Client: Which surface of the target does this minibinder cover? The target is the archaeal NADPH-dependent 7-cyano-7-deazaguanine reductase QueF, and the binder has 65 residues.

Target sequence: MRDLLKTFENINKGKQYVCEHTFPELTAVCPTTQLPDFYTLRLLYEPNEKIIELKSLKLYLVNYRNEGIYHEELINKIMEDLKAVIEPNWIFIELEVAVRGGISTSVRRYWDKDEGDDIERAIEGI

Starting binder: GLEAQLRLTRKDLVLYQIVLEWLAREIKRTGAPSDIRKYQRWQRMYAELQRRERELEAQIRAAAQ

In silico complex, binder last:
Amino acid sequence: MRDLLKTFENINKGKQYVCEHTFPELTAVCPTTQLPDFYTLRLLYEPNEKIIELKSLKLYLVNYRNEGIYHEELINKIMEDLKAVIEPNWIFIELEVAVRGGISTSVRRYWDKDEGDDIERAIEGI
Amino acid sequence: GLEAQLRLTRKDLVLYQIVLEWLAREIKRTGAPSDIRKYQRWQRMYAELQRRERELEAQIRAAAQ
């Protein structure tokens, strides 16, 4: 599915800015229950050479709708694919899982090309 | 240099916005007093970073003269 993702050249390289995208209709299939899971995906990244082409990102995300995958695997797969395709200075992804049975669930990943993957460690300057 | 420090400060500001939003959602869900104290602490750090950003911007302008 990574090969569905397309990018444009970042013609504003040299200016510091953040791209933020929210996709409220992400769905996949829970491997245990065979029922759909519904997510809001939040994506933030600081572009380097490339910016994500949004039509391709939407197509990429829609292709998970029949994928049997757990939340933790889903976010990790999306992170690795976007990281490899965008090659950003840093990237943050959150999946907010629609409430089931009173339990609210979110999974989050952060990655920085220079500082690694712990957002709290990154902001505390360790 | 000054421009590298400004870039890092601006990145930290964005990251603090992310974690403050996240912690606000946790507080709404649980009401935990320790989360409220952490939120208040992180809000103070965010304000300090905003001041640092303005200081760095001023220093860069001065150095450009």
């Amino acid at each position: 599915m990574r090969d569905l993702l397309k990018t444009f050249e970042n013609i504003n390289k040299g200016k510091q800015y953040v791209c933020e995208h929210t996709f409220p209709e992400l769905t996949a299939v829970c491997p245990t229950t065979q029922l759909p899971d519904f997510y809001t995906l939040r994506l933030l990244y600081e572009p380097n050479e490339k910016i994500i082409e949004l039509k391709s990102l939407k197509l990429y995300l829609v292709n998970y709708r029949n994928e049997g995958i757990y939340h933790e695997e889903l976010i990790n797969k999306i992170m690795e694919d976007l990281k490899a395709v965008i090659e950003p200075n840093w990237i943050f992804i959150e999946l907010e899982v629609a409430v089931r049975g009173g339990i609210s669930t979110s999974v989050r990943r952060y990655w920085d090309k220079d500082e690694g993957d712990d957002i709290e460690r990154a902001i505390e300057g360790i | 240099g000054l421009e590298a420090q400004l870039r890092l400060t601006r990145k930290d500001l964005v990251l603090y916005q992310i974690v403050l939003e996240w912690l606000a959602r946790e507080i709404k869900r649980t009401g935990a007093p320790s989360d409220i104290r952490k939120y208040q602490r992180w809000q103070r750090m965010y304000a300090e970073l905003q001041r640092r950003e303005r200081e760095l911007e001023a220093q860069i302008r001065a150095a450009a003269q």

Consultant: It covers a face formed by several strands and a neighbouring helix. The target's V18, L44, W90, F92, Y110, I119 and I123 make a hydrophobic patch, bordered by charged residues. The binder's first helix lies across the patch, while its second meets the target's helix at E120. All structures and binding changes here are computed predictions, not measurements.

Client: Take the start as the incumbent, the best design so far. What does V to W at position 14 of the binder do?

Consultant: It is predicted to be damaging. The valine, on the first helix, rests against the target's V18 and W90, whereas the tryptophan variant cannot be placed reliably. The large ring probably overfills a site suited to a small hydrophobic group.

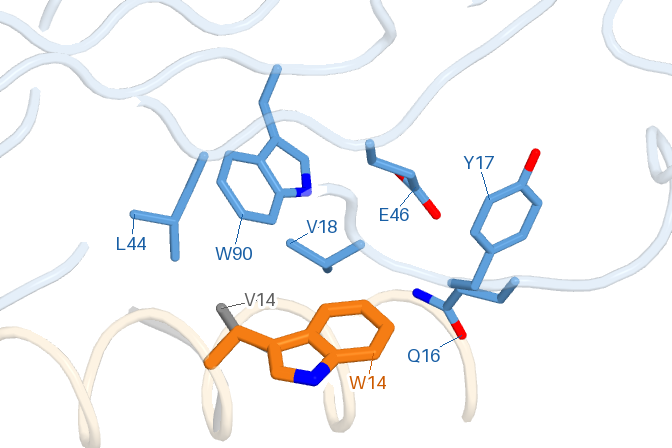
V to W at binder position 14, with the old side chain gray, the new one orange and target residues, including V18 and W90, blue. Dashes in these pictures mark polar contacts in a single prediction; the text follows the consensus of the predictions, so the two can differ.

Client: And L to Y at position 15?

Consultant: Predicted binding is reduced. Leucine sits among the target's Y110, I119 and I123, where strand meets helix. With tyrosine, no dependable arrangement emerges, so a poor fit for its rigid ring and hydroxyl is only an inference.

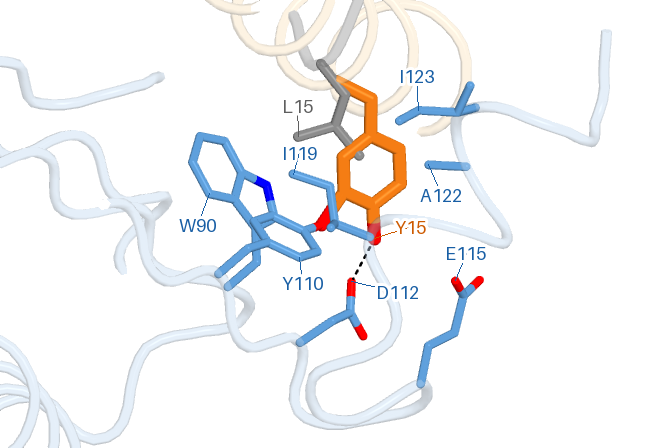
L to Y at position 15, with target Y110, I119 and I123.

Client: What about L to I at position 15?

Consultant: That gives a poorer predicted binder. Leucine's contacts with target Y110, I119 and I123 give way to an uncertain placement. Isoleucine is just as greasy but branches closer to the backbone, which suggests that shape matters here.

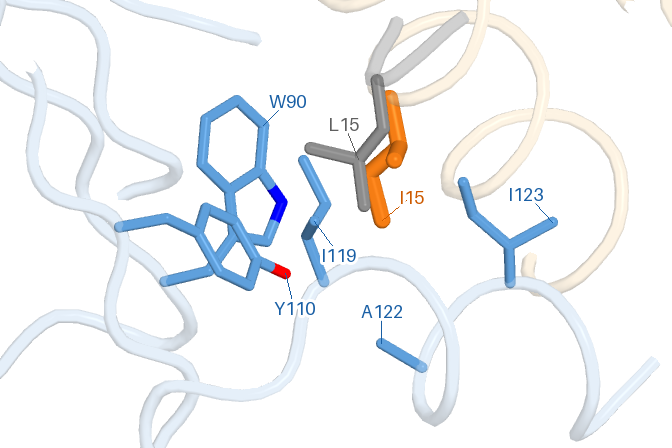
L to I at position 15, among target W90, Y110, I119 and I123.

Client: How does V to T at position 19 fare?

Consultant: It is predicted to be tolerated. Valine lies against the target's I119 and I123, while the similarly shaped but more polar threonine only grazes I119. That packing appears dispensable, but with no gain the incumbent keeps valine.

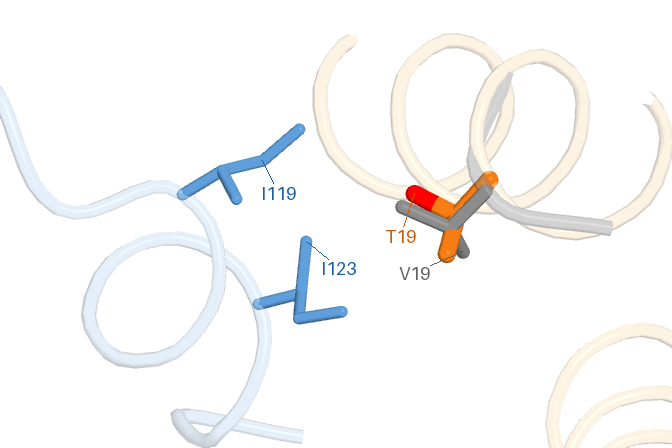
V to T at position 19, beside target I119 and I123.

Client: What happens with L to D at position 15?

Consultant: The swap is predicted to be deleterious. How this variant sits on the target is unclear. Aspartate would bring a short, charged group into leucine's place among target Y110, I119 and I123, where shedding its water is likely to be costly.

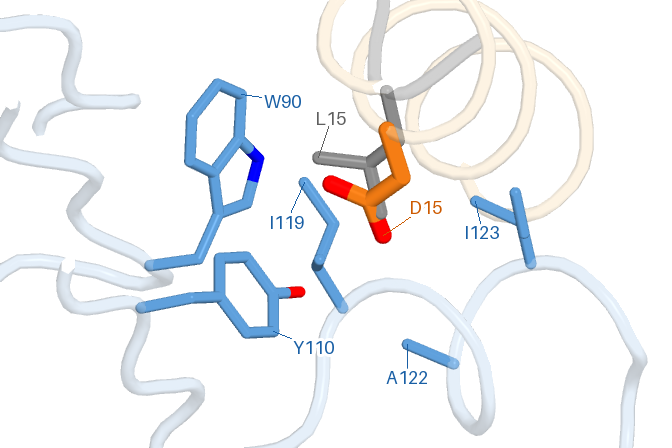
L to D at position 15, the variant superimposed on the earlier design's pose, with target Y110, I119 and I123.

Client: On the second helix, what of W to Y at position 42?

Consultant: Predicted binding is greatly improved, and this becomes the incumbent. Tryptophan simply leans on the target's E120. Tyrosine hydrogen-bonds to target E120 and E124 and lies against I123 and E124, so its hydroxyl-bearing ring seems well matched to a helix that is both acidic and hydrophobic. Elsewhere, the binder's L15 and I18 gain contact with target W90, and its E26 forms a salt bridge with target R108, as though the whole binder settles more snugly.

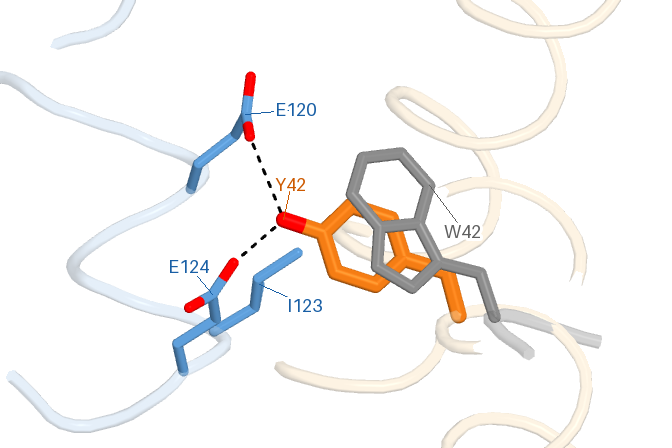
W to Y at position 42, with target E120, I123 and E124.

Client: With that carried forward, what does Y to E at position 16 do?

Consultant: It is predicted to be severely damaging. In the incumbent, this first-helix tyrosine touches the target's I123 and hydrogen-bonds to its backbone. Glutamate keeps the contact without the bond, and the binder's I18 loses target W90. A charge may be unwelcome so close to the hydrophobic isoleucine.

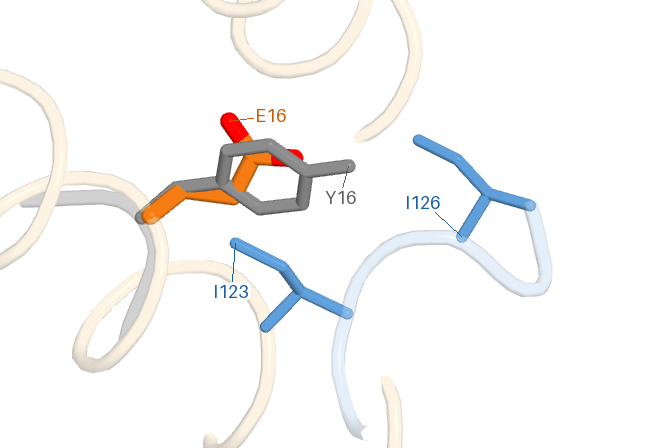
Y to E at position 16, near target I123 and I126.

Client: And W to M at position 22?

Consultant: Predicted binding is essentially unchanged. Tryptophan lies along the target's R108; methionine keeps that contact and reaches target F92, while the binder's V19 picks up target E120. A flexible nonpolar chain apparently serves as well as the ring. Tryptophan stays.

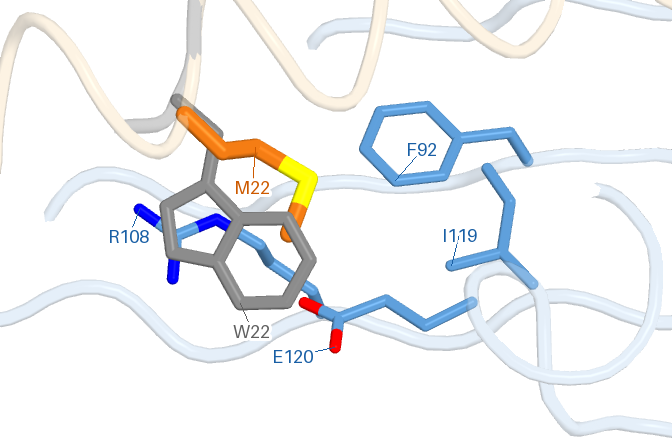
W to M at position 22, with target F92 and R108.

Client: What comes of R to N at position 7?

Consultant: A much poorer predicted binder. Both residues, early in the first helix, contact the target's loop residue Q16 and make a backbone hydrogen bond with it, so local contacts don't explain the drop. Further off, binder R10, I18 and E26 lose target Q16, W90 and R108 respectively, while binder D12 and L49 meet target I126. That may reflect a shift of the whole binder.

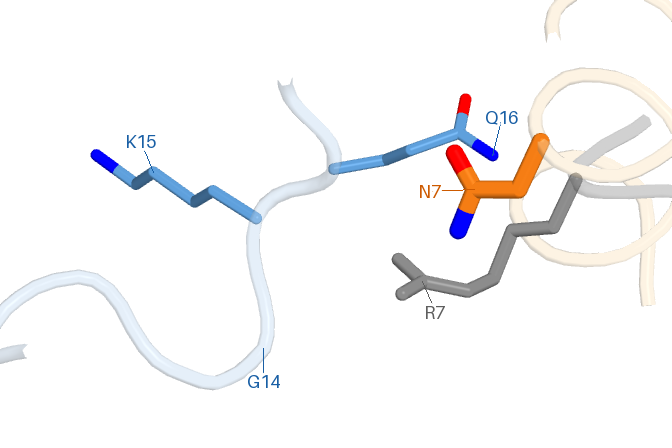
R to N at position 7, by target G14, K15 and Q16.

Client: How about Y to R at position 16?

Consultant: Predicted binding is sharply reduced. Arginine preserves both tyrosine's contact with target I123 and the hydrogen bond to its backbone, so that bond is not sufficient. The binder does lose the salt bridge from E26 to target R108 and the hydrogen bond from Y42 to target E120. Perhaps a charge of either sign here unsettles the wider interface.

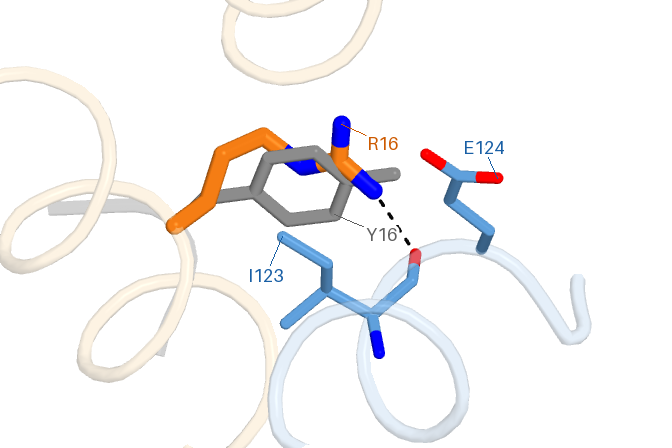
Y to R at position 16, with target I123 and E124.

Client: What does the trial of D to K at position 12 show?

Consultant: It is predicted to be beneficial, and lysine joins the incumbent. Aspartate has no consistent partner, whereas lysine reaches from the first helix to the target's I123, and the binder's Y42 now also presses against target E120. Lysine's long hydrocarbon stem can cover a hydrophobic side chain, and its positive charge plausibly suits this acidic target helix.

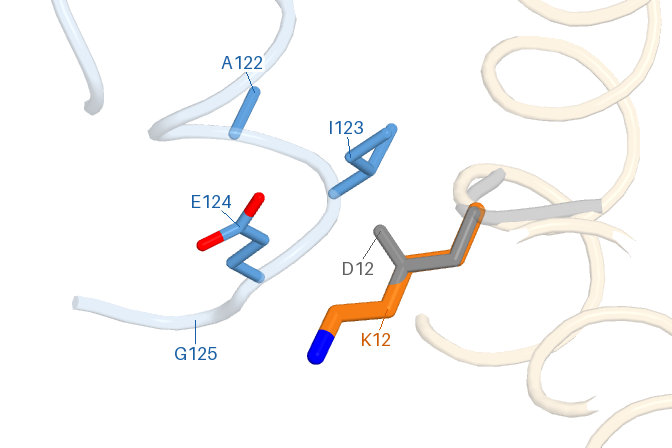
D to K at position 12, alongside target A122, I123 and E124.

Client: And I to T at position 18?

Consultant: This swap is predicted to be deleterious. Isoleucine occupies the middle of the patch, touching the target's L44, W90, F92 and I119. Threonine retains only F92, and the binder's Y42 loses its packing against target E120. The smaller, polar side chain probably leaves the hydrophobic centre underfilled.

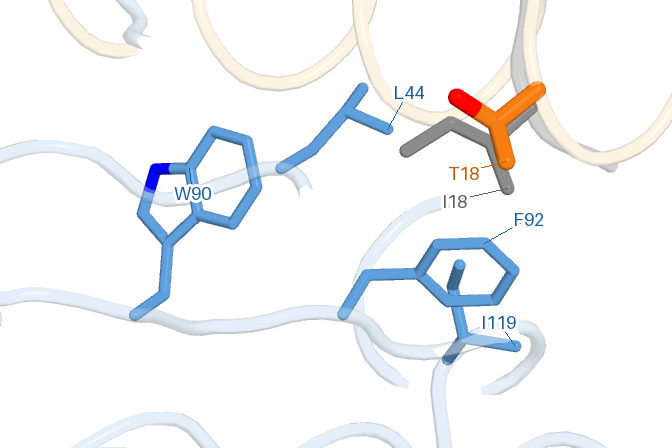
I to T at position 18, among target L44, W90, F92 and I119.

Client: What about R to A at position 29?

Consultant: It is predicted to be neutral. Arginine, far along the first helix, only brushes the target's loop residue S104, and alanine has no lasting contact. There seems to be little to lose, and the incumbent stands.

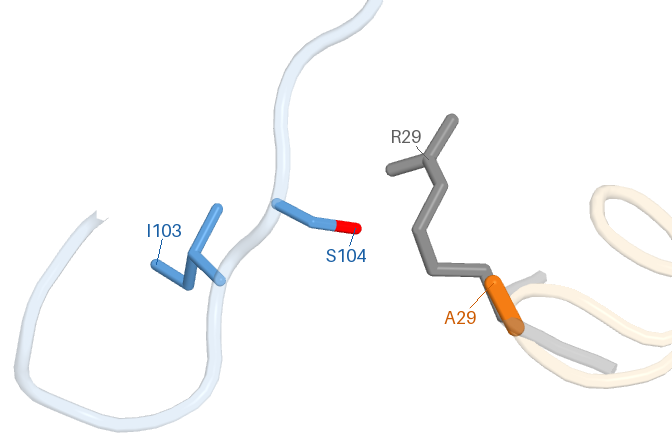
R to A at position 29, near target I103 and S104.

Client: How does V to K at position 14 do?

Consultant: It is predicted to be highly damaging. Valine's contacts with the target's V18 and W90 disappear, lysine merely skims target Q16, and the binder's Y42 no longer nestles against target E120. Taken with the tryptophan result, this suggests a site for something both compact and nonpolar.

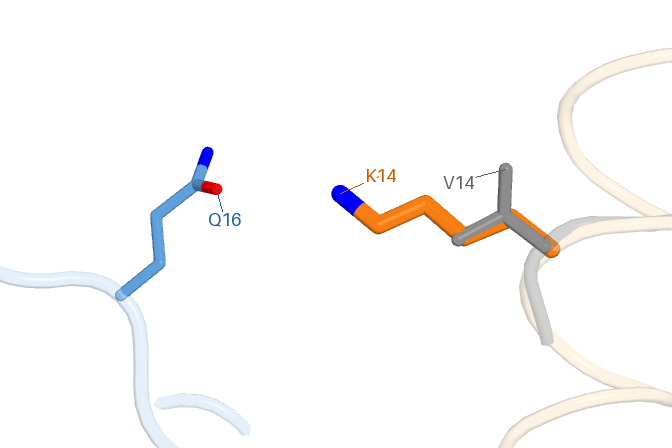
V to K at position 14, the old binder superimposed on the new pose, with target Q16.

Client: And R to K at position 25?

Consultant: Predicted binding is about the same. Arginine forms a salt bridge with the target's E94 but sits near the positive target residues R42 and R108. Lysine keeps the bridge without that close approach. Either positive residue seems adequate, and arginine remains.

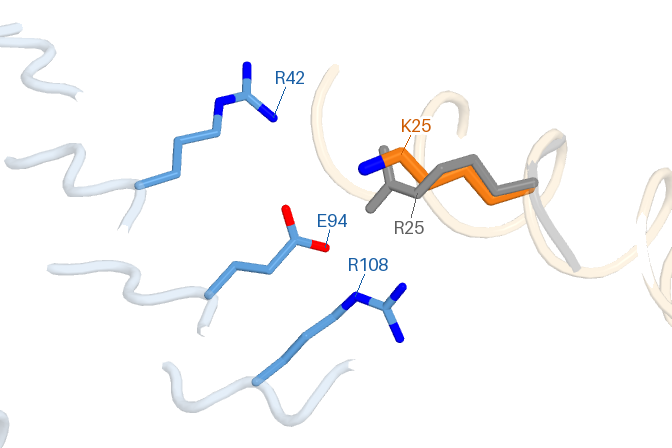
R to K at position 25, with target R42, E94 and R108.

Client: What does L to I at position 6 do?

Consultant: It is predicted to be tolerated, and is not carried forward. Either side chain makes only glancing contact with the target's Q16, so branching presumably matters little at this fringe.

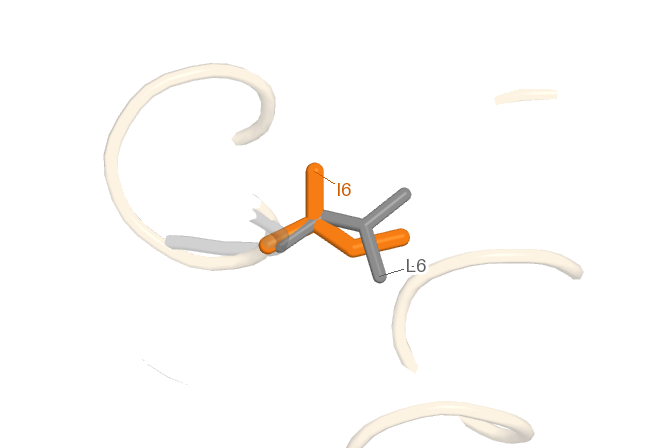
L to I at position 6, with no target residue near enough to draw.

Client: What about Y to T at position 16?

Consultant: That is a better predicted binder, and it becomes the incumbent. Tyrosine at this stage rests on target I123 without its earlier hydrogen bond, and threonine hardly reaches that residue. However, the binder's K12 now hydrogen-bonds to the backbone of target I123, and its M45 meets target E124. A small, uncharged residue may give its neighbours room to engage. Whether the gain requires K12 is untested.

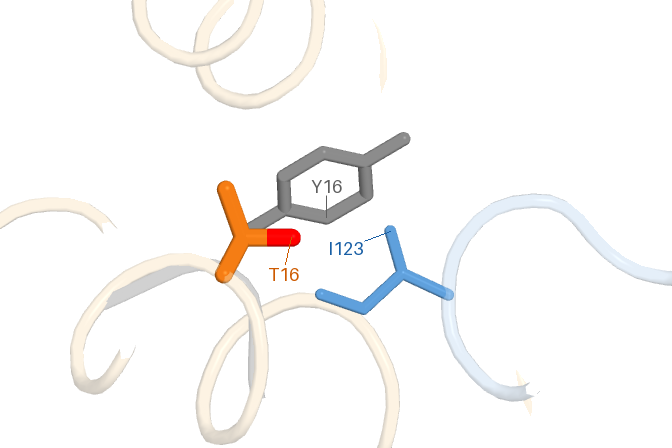
Y to T at position 16, beside target I123.

Client: And R to L at position 29?

Consultant: The swap is predicted to be neutral, so arginine stays. In this incumbent it lies against the target's S104, which leucine scarcely reaches. As with alanine, the contact appears to contribute little.

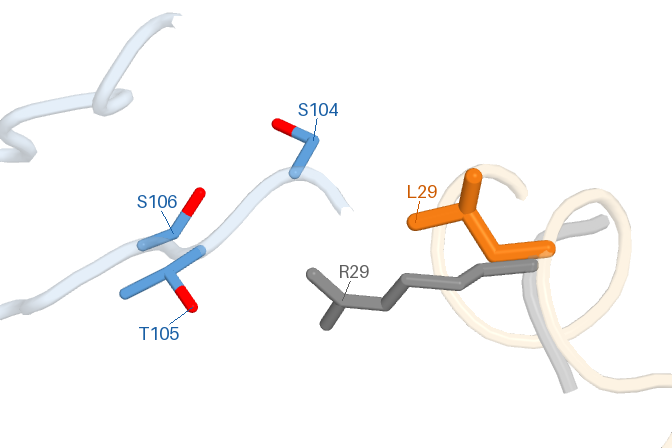
R to L at position 29, near target S104, T105 and S106.

Client: Which design ranks highest overall?

Consultant: The one combining W to Y at position 42, D to K at position 12 and Y to T at position 16. Its predicted binding is far better than the start's, and its interface is modelled with confidence.

Final binder: GLEAQLRLTRKKLVLTQIVLEWLAREIKRTGAPSDIRKYQRYQRMYAELQRRERELEAQIRAAAQ

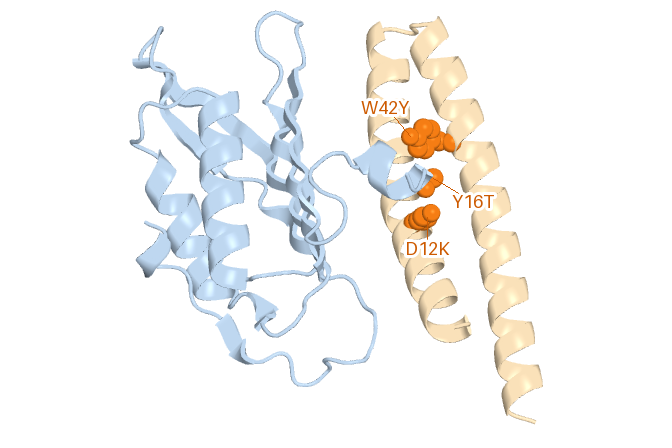
The whole final complex, with the target pale blue, the binder pale orange and side chains that differ from the start as orange spheres.

Client: So what does this target want from a binder?

Consultant: The predictions favor a closely fitted hydrophobic stripe on the binder's first helix: compact V14 against target V18 and W90, L15 among target W90, Y110, I119 and I123, and I18 over target L44, W90, F92 and I119. Along the target's helix, they favor binder Y42 for hydrogen bonds to E120 and E124, and binder K12 reaching I123, with a small, uncharged T16 nearby.

Modelled salt bridges line the rim, joining binder R7, K11, E21, R25, E26, K38 and R41 to target E46, D112, R42, E94, R108, E120 and E124 respectively. Most are not tested individually, though the predictions favor arginine over asparagine at 7 and accept lysine at 25. Binder positions 19 and 22 allow some latitude, as do the peripheral 6 and 29.

The changes to avoid, by these predictions, are bulk or charge at binder position 14, even a subtle departure from leucine at 15, a smaller polar residue at 18, and a charge of either sign at 16.